# Side-chain substitutions in a nanobody against a DsrE/DsrF-like protein

The starting design is a nanobody that rests all three of its binding loops (CDRs) on a DsrE/DsrF-like family protein from Bacillota. Every structure and binding outcome described here is computed by a model, not measured.

Target sequence: MTHYKVIFHVDEMDKWPLLITNTRNLLEALKDSKLEIEILANSIAVKNLISVESNEYKDTLLNLSKSVQFSACNNSLKALKIDPKDLYDFVKVVPSGVAELTIKQHQGFSYIKP

Starting design: QVQLVESGGGVVQPGRSLRLSCAASGDTFSTQYMGWYRQAPGKQRELVASIRGLDGSTNYADSVKGRFTISRDNSKNTMYLQMNSLKPEDTAVYYCAKLHVIYGEPTVDYWGQGTQVTVSS

Folding the sequences together gives this model.
Amino acid sequence: MTHYKVIFHVDEMDKWPLLITNTRNLLEALKDSKLEIEILANSIAVKNLISVESNEYKDTLLNLSKSVQFSACNNSLKALKIDPKDLYDFVKVVPSGVAELTIKQHQGFSYIKP
Amino acid sequence: QVQLVESGGGVVQPGRSLRLSCAASGDTFSTQYMGWYRQAPGKQRELVASIRGLDGSTNYADSVKGRFTISRDNSKNTMYLQMNSLKPEDTAVYYCAKLHVIYGEPTVDYWGQGTQVTVSS
Repeated sequence: MTHYKVIFHVDEMDKWPLLITNTRNLLEALKDSKLEIEILANSIAVKNLISVESNEYKDTLLNLSKSVQFSACNNSLKALKIDPKDLYDFVKVVPSGVAELTIKQHQGFSYIKP
Repeated sequence: QVQLVESGGGVVQPGRSLRLSCAASGDTFSTQYMGWYRQAPGKQRELVASIRGLDGSTNYADSVKGRFTISRDNSKNTMYLQMNSLKPEDTAVYYCAKLHVIYGEPTVDYWGQGTQVTVSS
């Protein structure tokens, strides 16, 4: 059985819709395989992961979190003065977004930036 | 780093009640996913109850359902476990825990130090 591993990278707010579409398409296309998906947000894109703000994506992200790991770059959170406790409880904070992208690719994750 | 401090444990007779408290230094529980776990001698640590800030939902282990109630008081930054109708099999070290979700599965970020609950005649 093939085990697919993918890390998506989003760093712009206006890329979230395409990212979500790509993620759903991938889940459907590879539904009969073992599939591991991480979505890493850095820069301004981390704002879409704040749970205490009104967010039109809340239900979509919560549903995806059952099959997808969301990660936020801590350096981006610090730069935007976002407290990690204000993120959705399914978001993992990683120390450095670029380090996470590098590590996962060395672990065999395919890199996709919409 | 937030530290979790449990209190309220002790020795009680079967059928009696205890209320456990979990306080976090310097942080607010209102948006957090929190839980109580317990570990009996010779057994693995198990989830007893959880409360999820995202949607307000609670969850209970079958063995405590109807007897235990998880709650929180955001003004005091404190989470509680009300334990009624205690049985000898509830004897364990009880741990407060901060949770997050990985691929839809609750996972513990960090633990408190634990408080002993002993139920004996």

Numbering runs sequentially along each chain, not by an antibody scheme. The interface centers on a target loop carrying Tyr88, Asp89 and Phe90, around which the binder's Tyr33, Arg52, Leu54 and Val101 gather. Binder Tyr103 reaches the target strands bearing Ile37 and Gln69, and Gly104 forms a backbone hydrogen bond with target Ser65.

## 1. Alanine in place of Leu54

In CDR2, Leu54 nestles against target Leu62, Tyr88, Asp89 and Phe90. With alanine, the design is predicted to bind far worse. No reliable pose emerges, probably because a methyl group cannot cover this largely hydrophobic patch.

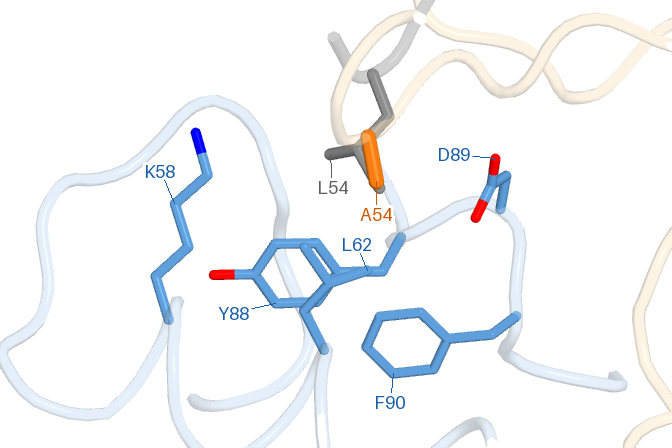
Alanine (new, orange) in place of binder Leu54 (old, gray), with target Lys58, Leu62, Tyr88, Asp89 and Phe90 in blue. Dashes in these pictures mark polar contacts in a single prediction; a bond that most other predictions lack is treated as absent in the text.

## 2. Glycine in place of Tyr33

Tyr33 of CDR1 lies against target Asp89. Substituting glycine is computed to be highly unfavorable, and the binder's placement becomes uncertain. Losing the ring likely removes packing while also loosening the backbone.

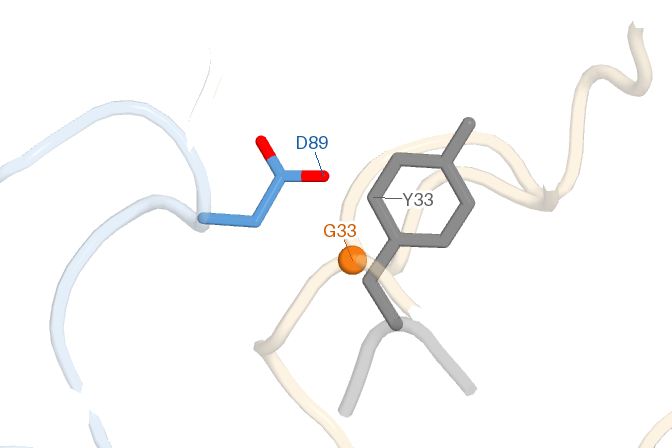
Glycine in place of Tyr33, with target Asp89.

## 3. Asparagine in place of His100

His100, in CDR3, only grazes target Asp89. Predicted binding is far weaker with asparagine, and no dependable complex results. So faint a contact does not explain so large a loss.

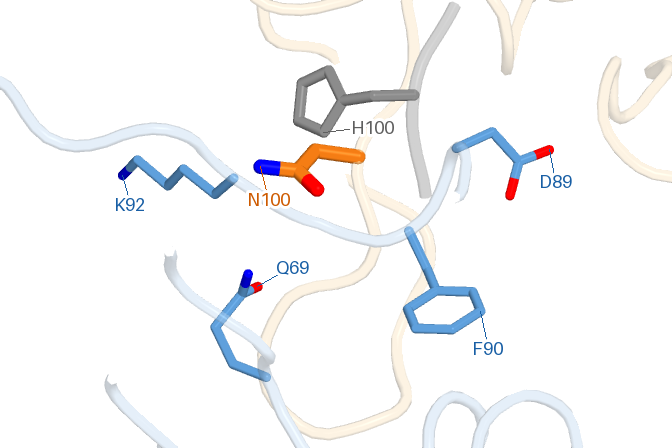
Asparagine in place of His100, with target Gln69, Asp89, Phe90 and Lys92.

## 4. Isoleucine in place of Val101

Val101 of CDR3 makes a backbone-to-backbone hydrogen bond with target Asp89 and leans on Phe90. The isoleucine design is predicted to bind much worse and lacks a convincing pose. The extra carbon may crowd Phe90 and push the paired backbones apart.

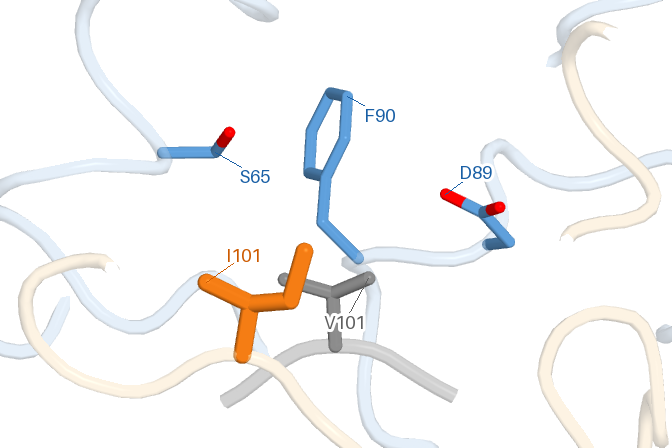
Isoleucine in place of Val101, with target Ser65, Asp89 and Phe90.

## 5. Glycine in place of Leu54

Glycine removes the side chain that meets target Leu62 and Tyr88 through Phe90. Predicted binding is far weaker, with no well-defined pose. As with alanine, lost hydrophobic packing is the likely cause.

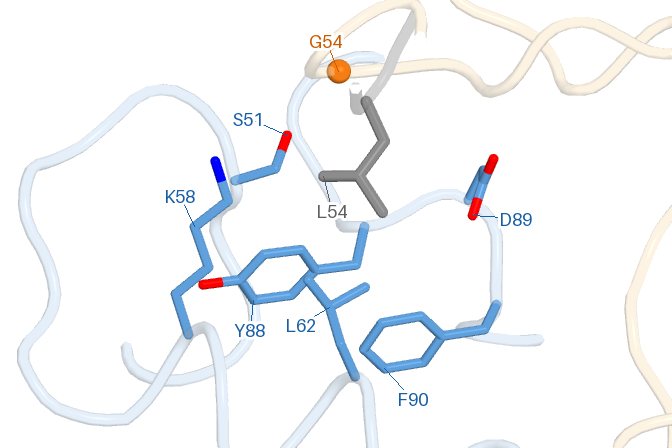
Glycine in place of Leu54, with target Leu62, Tyr88, Asp89 and Phe90.

## 6. Leucine in place of Thr31

Thr31, in CDR1, brushes target Val52 and Lys85. Leucine here is computed to be strongly unfavorable, leaving the pose unresolved. The site may suit a small polar side chain, although these light contacts do not establish why.

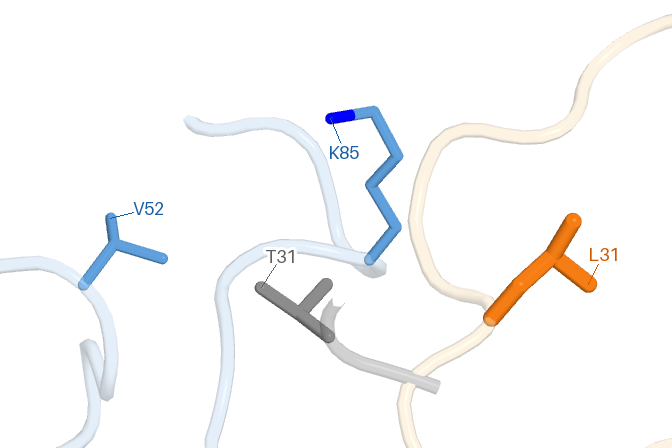
Leucine in place of Thr31, overlaid on the earlier pose, with target Val52 and Lys85.

## 7. Lysine in place of Arg52

Arg52 of CDR2 presses against target Asp89 and forms a salt bridge with it. With lysine, the nanobody is predicted to bind far worse and cannot be placed reliably. Charge alone seems insufficient: arginine's flat guanidinium group offers a carboxylate more reach and more hydrogen bond donors.

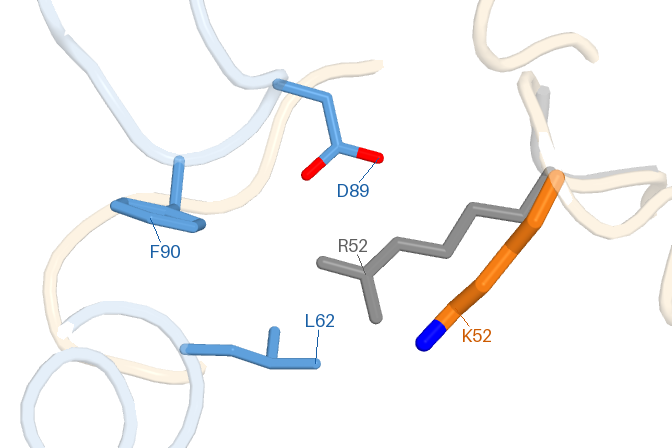
Lysine in place of Arg52, overlaid on the earlier pose, with target Leu62, Asp89 and Phe90.

## 8. Valine in place of Tyr103

In CDR3, Tyr103 spans target Glu36, Ile37, Ser67, Val68 and Gln69, and hydrogen bonds to the Ile37 backbone. Predicted binding is much weaker with valine, and the pose is uncertain. Valine is presumably too short for this surface, and its side chain cannot hydrogen bond.

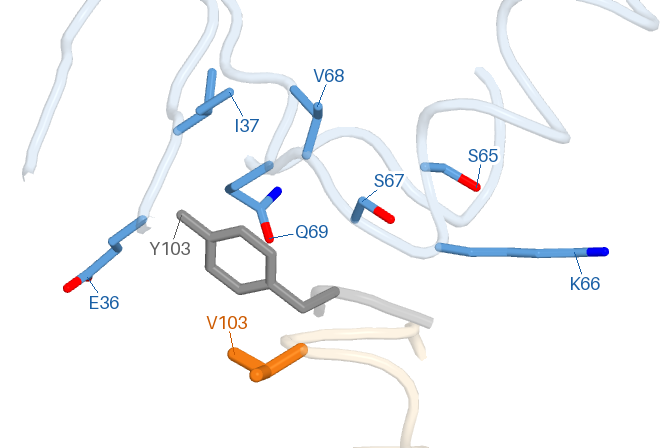
Valine in place of Tyr103, overlaid on the earlier pose, with target Glu36, Ile37 and Ser65 through Gln69.

## 9. Tryptophan in place of Tyr103

The working design is still the starting sequence, with Tyr103 lying across target Glu36, Ile37 and Ser67 through Gln69. The tryptophan variant is predicted to bind better and becomes the working design.

Trp103 covers target Glu36, Ile37, Glu38 and Gln69, with a backbone hydrogen bond to Gln69. Binder Gly104 loses its bond to Ser65, but framework Val2 now meets target Lys85, and Thr28 packs against and hydrogen bonds to target Asp86. The broader indole probably suits the strands and lets the whole nanobody settle differently.

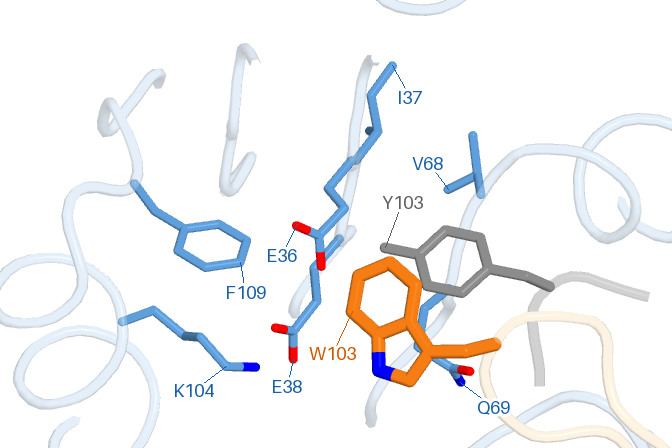
Tryptophan in place of Tyr103, with target Glu36, Ile37, Glu38 and Gln69.

## 10. Serine in place of Thr28

Thr28 of CDR1 rests on target Asp86, hydrogen bonding to it and to the Lys85 backbone. The serine substitution is computed to be unfavorable. Ser28 keeps a hydroxyl but holds no lasting contact, suggesting that threonine's methyl group helps orient that hydroxyl.

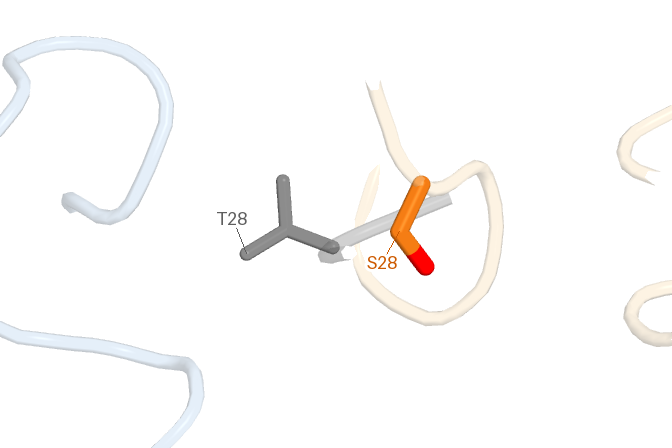
Serine in place of Thr28, with the old binder overlaid on the new pose.

## 11. Leucine in place of Trp103

Trp103 lies over target Glu36 through Glu38 and Gln69. With leucine, predicted binding is weaker. Leu103 contacts target Ser67, Val68 and Gln69 without the backbone hydrogen bond, and binder Ile102 parts from target Lys92. The smaller side chain appears to seat CDR3 differently.

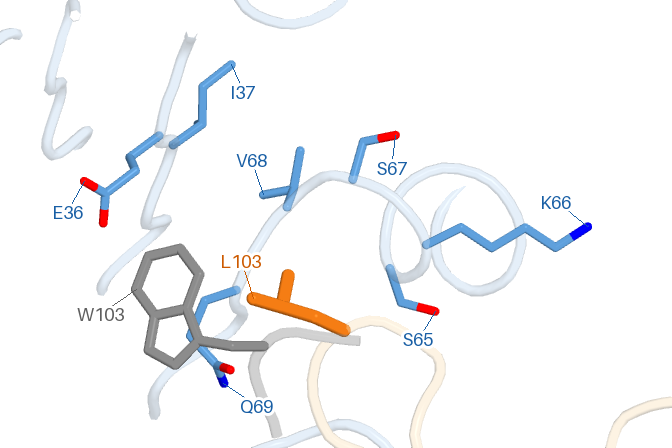
Leucine in place of Trp103, with target Glu36, Ile37 and Ser65 through Gln69.

## 12. Methionine in place of His100

His100 still makes only glancing contact with target Asp89. Methionine is computed to be favorable and joins Trp103 in the working design.

Met100 lightly touches target Asp89, Val91 and Lys92. A flexible, nonpolar chain may fit here more easily than histidine or asparagine, but such slight contacts leave the reason open.

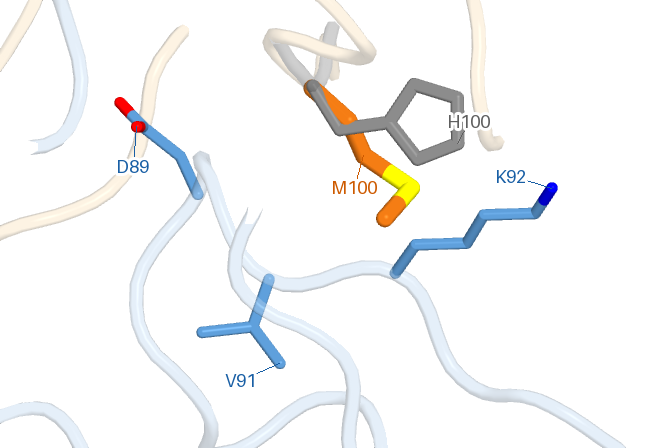
Methionine in place of His100, with target Asp89, Val91 and Lys92.

## 13. Valine in place of Trp103

In this working design, Trp103 contacts target Ile37, Glu38 and Gln69 and retains its backbone hydrogen bond. The valine design is predicted to bind far worse. Again there is no trustworthy pose, consistent with valine being too short to span the strands.

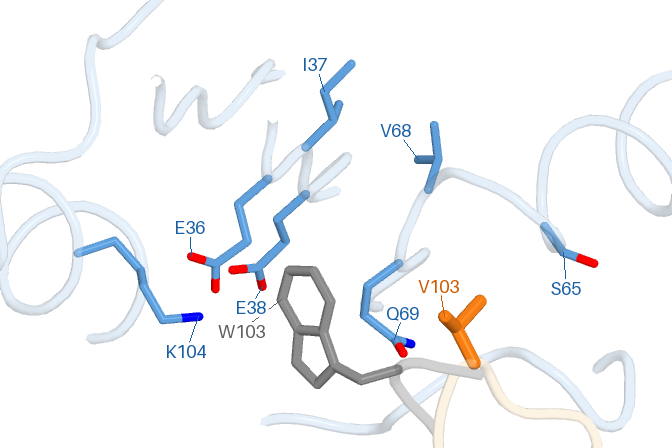
Valine in place of Trp103, overlaid on the earlier pose, with target Glu36, Ile37, Glu38 and Gln69.

## 14. Leucine in place of Ile102

Ile102 of CDR3 sits against target Lys92. Predicted binding is weaker with its isomer, leucine. Leu102 still meets Lys92, so the contacts do not explain the difference; isoleucine's branch near the backbone may help steady the loop.

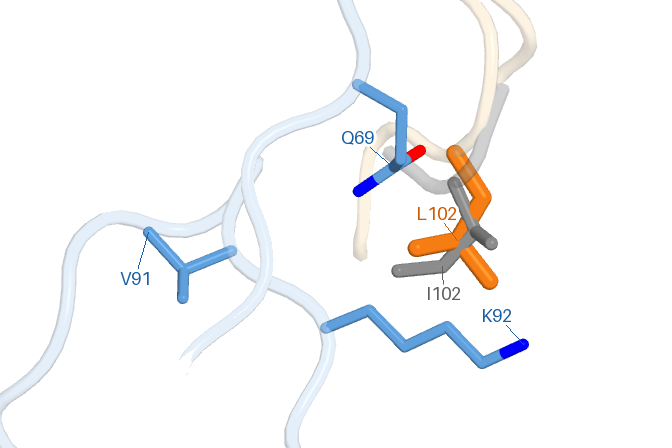
Leucine in place of Ile102, with target Gln69, Val91 and Lys92.

## 15. Tryptophan in place of Gln32

Gln32, in CDR1, has no consistent partner on the target. With tryptophan, the nanobody is predicted to bind better, and the working design takes up this substitution.

Trp32 packs against target Lys85 and hydrogen bonds to its backbone, while binder Thr31 gains contact with target Ser51. An indole can lie along the hydrocarbon part of a lysine, which plausibly turns an idle position into a useful one.

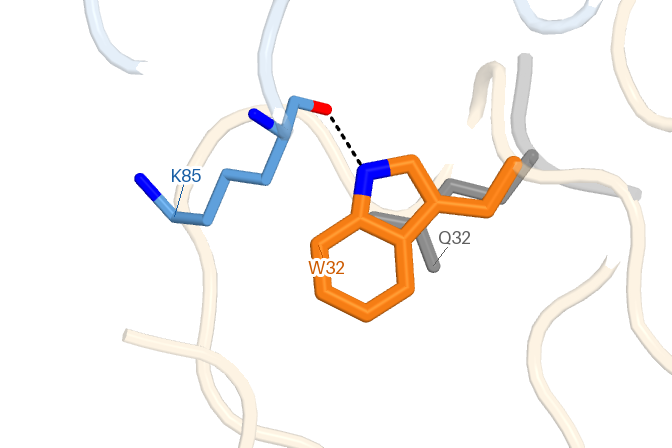
Tryptophan in place of Gln32, with target Lys85.

## 16. Tryptophan in place of Leu54

Leu54 still occupies the patch formed by target Leu62, Tyr88, Asp89 and Phe90. Tryptophan is computed to be very unfavorable and yields no credible pose. Together with alanine and glycine, this suggests a site with narrow size limits, which the indole overfills.

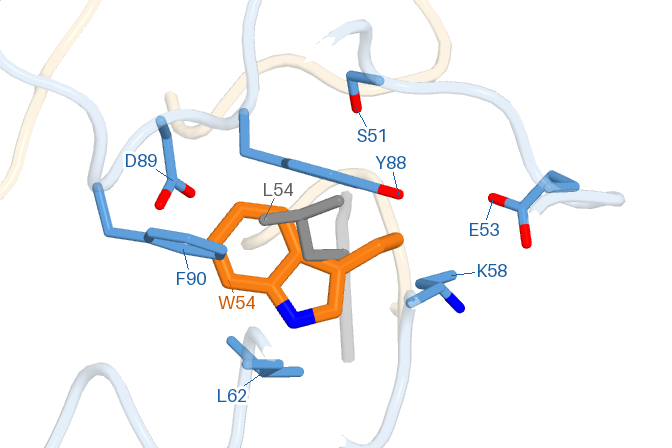
Tryptophan in place of Leu54, overlaid on the earlier pose, with target Leu62, Tyr88, Asp89 and Phe90.

## 17. Phenylalanine in place of Trp103

Trp103 covers target Glu36 through Glu38 and Gln69. Predicted binding is far weaker with phenylalanine, and the binder's position is undetermined. Aromatic character alone appears inadequate, perhaps because phenylalanine lacks the reach and polar group of tyrosine or tryptophan. Why leucine loses less, in an earlier working design, is unclear.

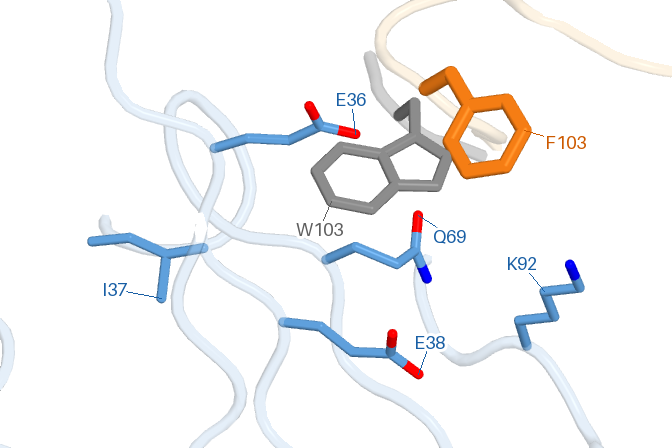
Phenylalanine in place of Trp103, overlaid on the earlier pose, with target Glu36, Ile37, Glu38, Gln69 and Lys92.

## 18. Histidine in place of Leu99

Leu99, at the base of CDR3, scarcely reaches target Asp89. The histidine design is predicted to bind much worse. His99 has no stable target contact and the pose shifts, so leucine may serve mainly to support the loop's shape.

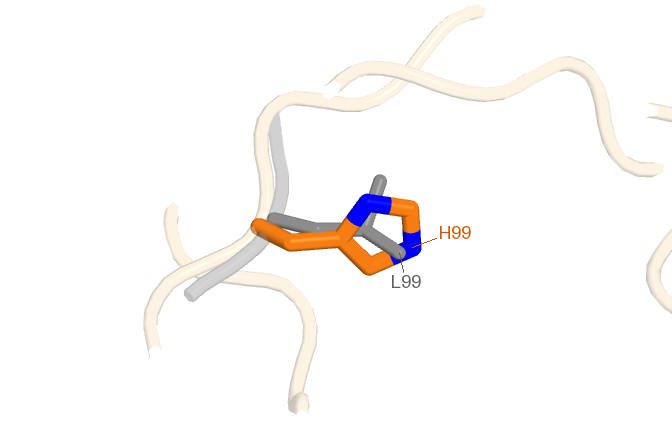
Histidine in place of Leu99, with the old binder overlaid on the new pose.

## The final design

The best of the series is design 15, which combines Trp32, Met100 and Trp103. Its interface is modelled with confidence, and its predicted binding is far stronger than that of the starting design.

Final sequence: QVQLVESGGGVVQPGRSLRLSCAASGDTFSTWYMGWYRQAPGKQRELVASIRGLDGSTNYADSVKGRFTISRDNSKNTMYLQMNSLKPEDTAVYYCAKLMVIWGEPTVDYWGQGTQVTVSS

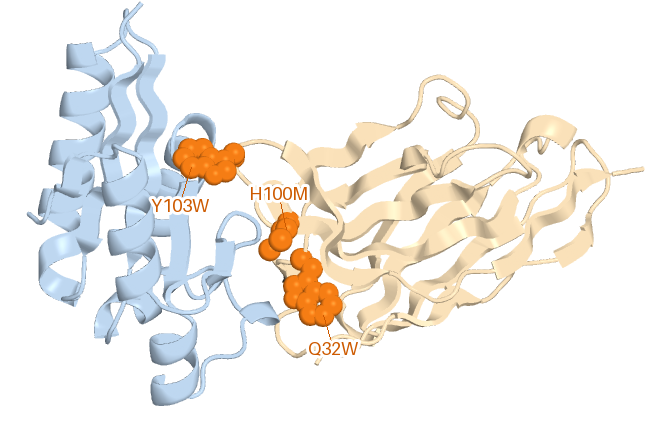
The final complex, with the target pale blue, the binder pale orange, and binder Trp32, Met100 and Trp103 as orange spheres.

## What this target wants

The predictions favor a binder that surrounds target Asp89 with a salt bridge from Arg52, a ring from Tyr33 and a backbone hydrogen bond from Val101. The adjoining hydrophobic patch at target Leu62 and Phe90 prefers closely sized aliphatic side chains: leucine at binder position 54 and valine at 101.

On the target strands bearing Ile37 and Gln69, the models favor tryptophan at 103, supported by Ile102 against target Lys92. At target Lys85 and Asp86, they favor Trp32 and Thr28, which each combine packing with hydrogen bonding, as Thr31 does at target Ser51.

The predictions argue against shrinking binder positions 33, 54 or 103, enlarging 31, 54 or 101, and putting polar side chains at 99 or 100, where leucine and methionine are preferred despite little contact. Even conservative substitutions at 28, 52, 101 and 102 weaken predicted binding, so side-chain shape appears to matter as much as chemical class.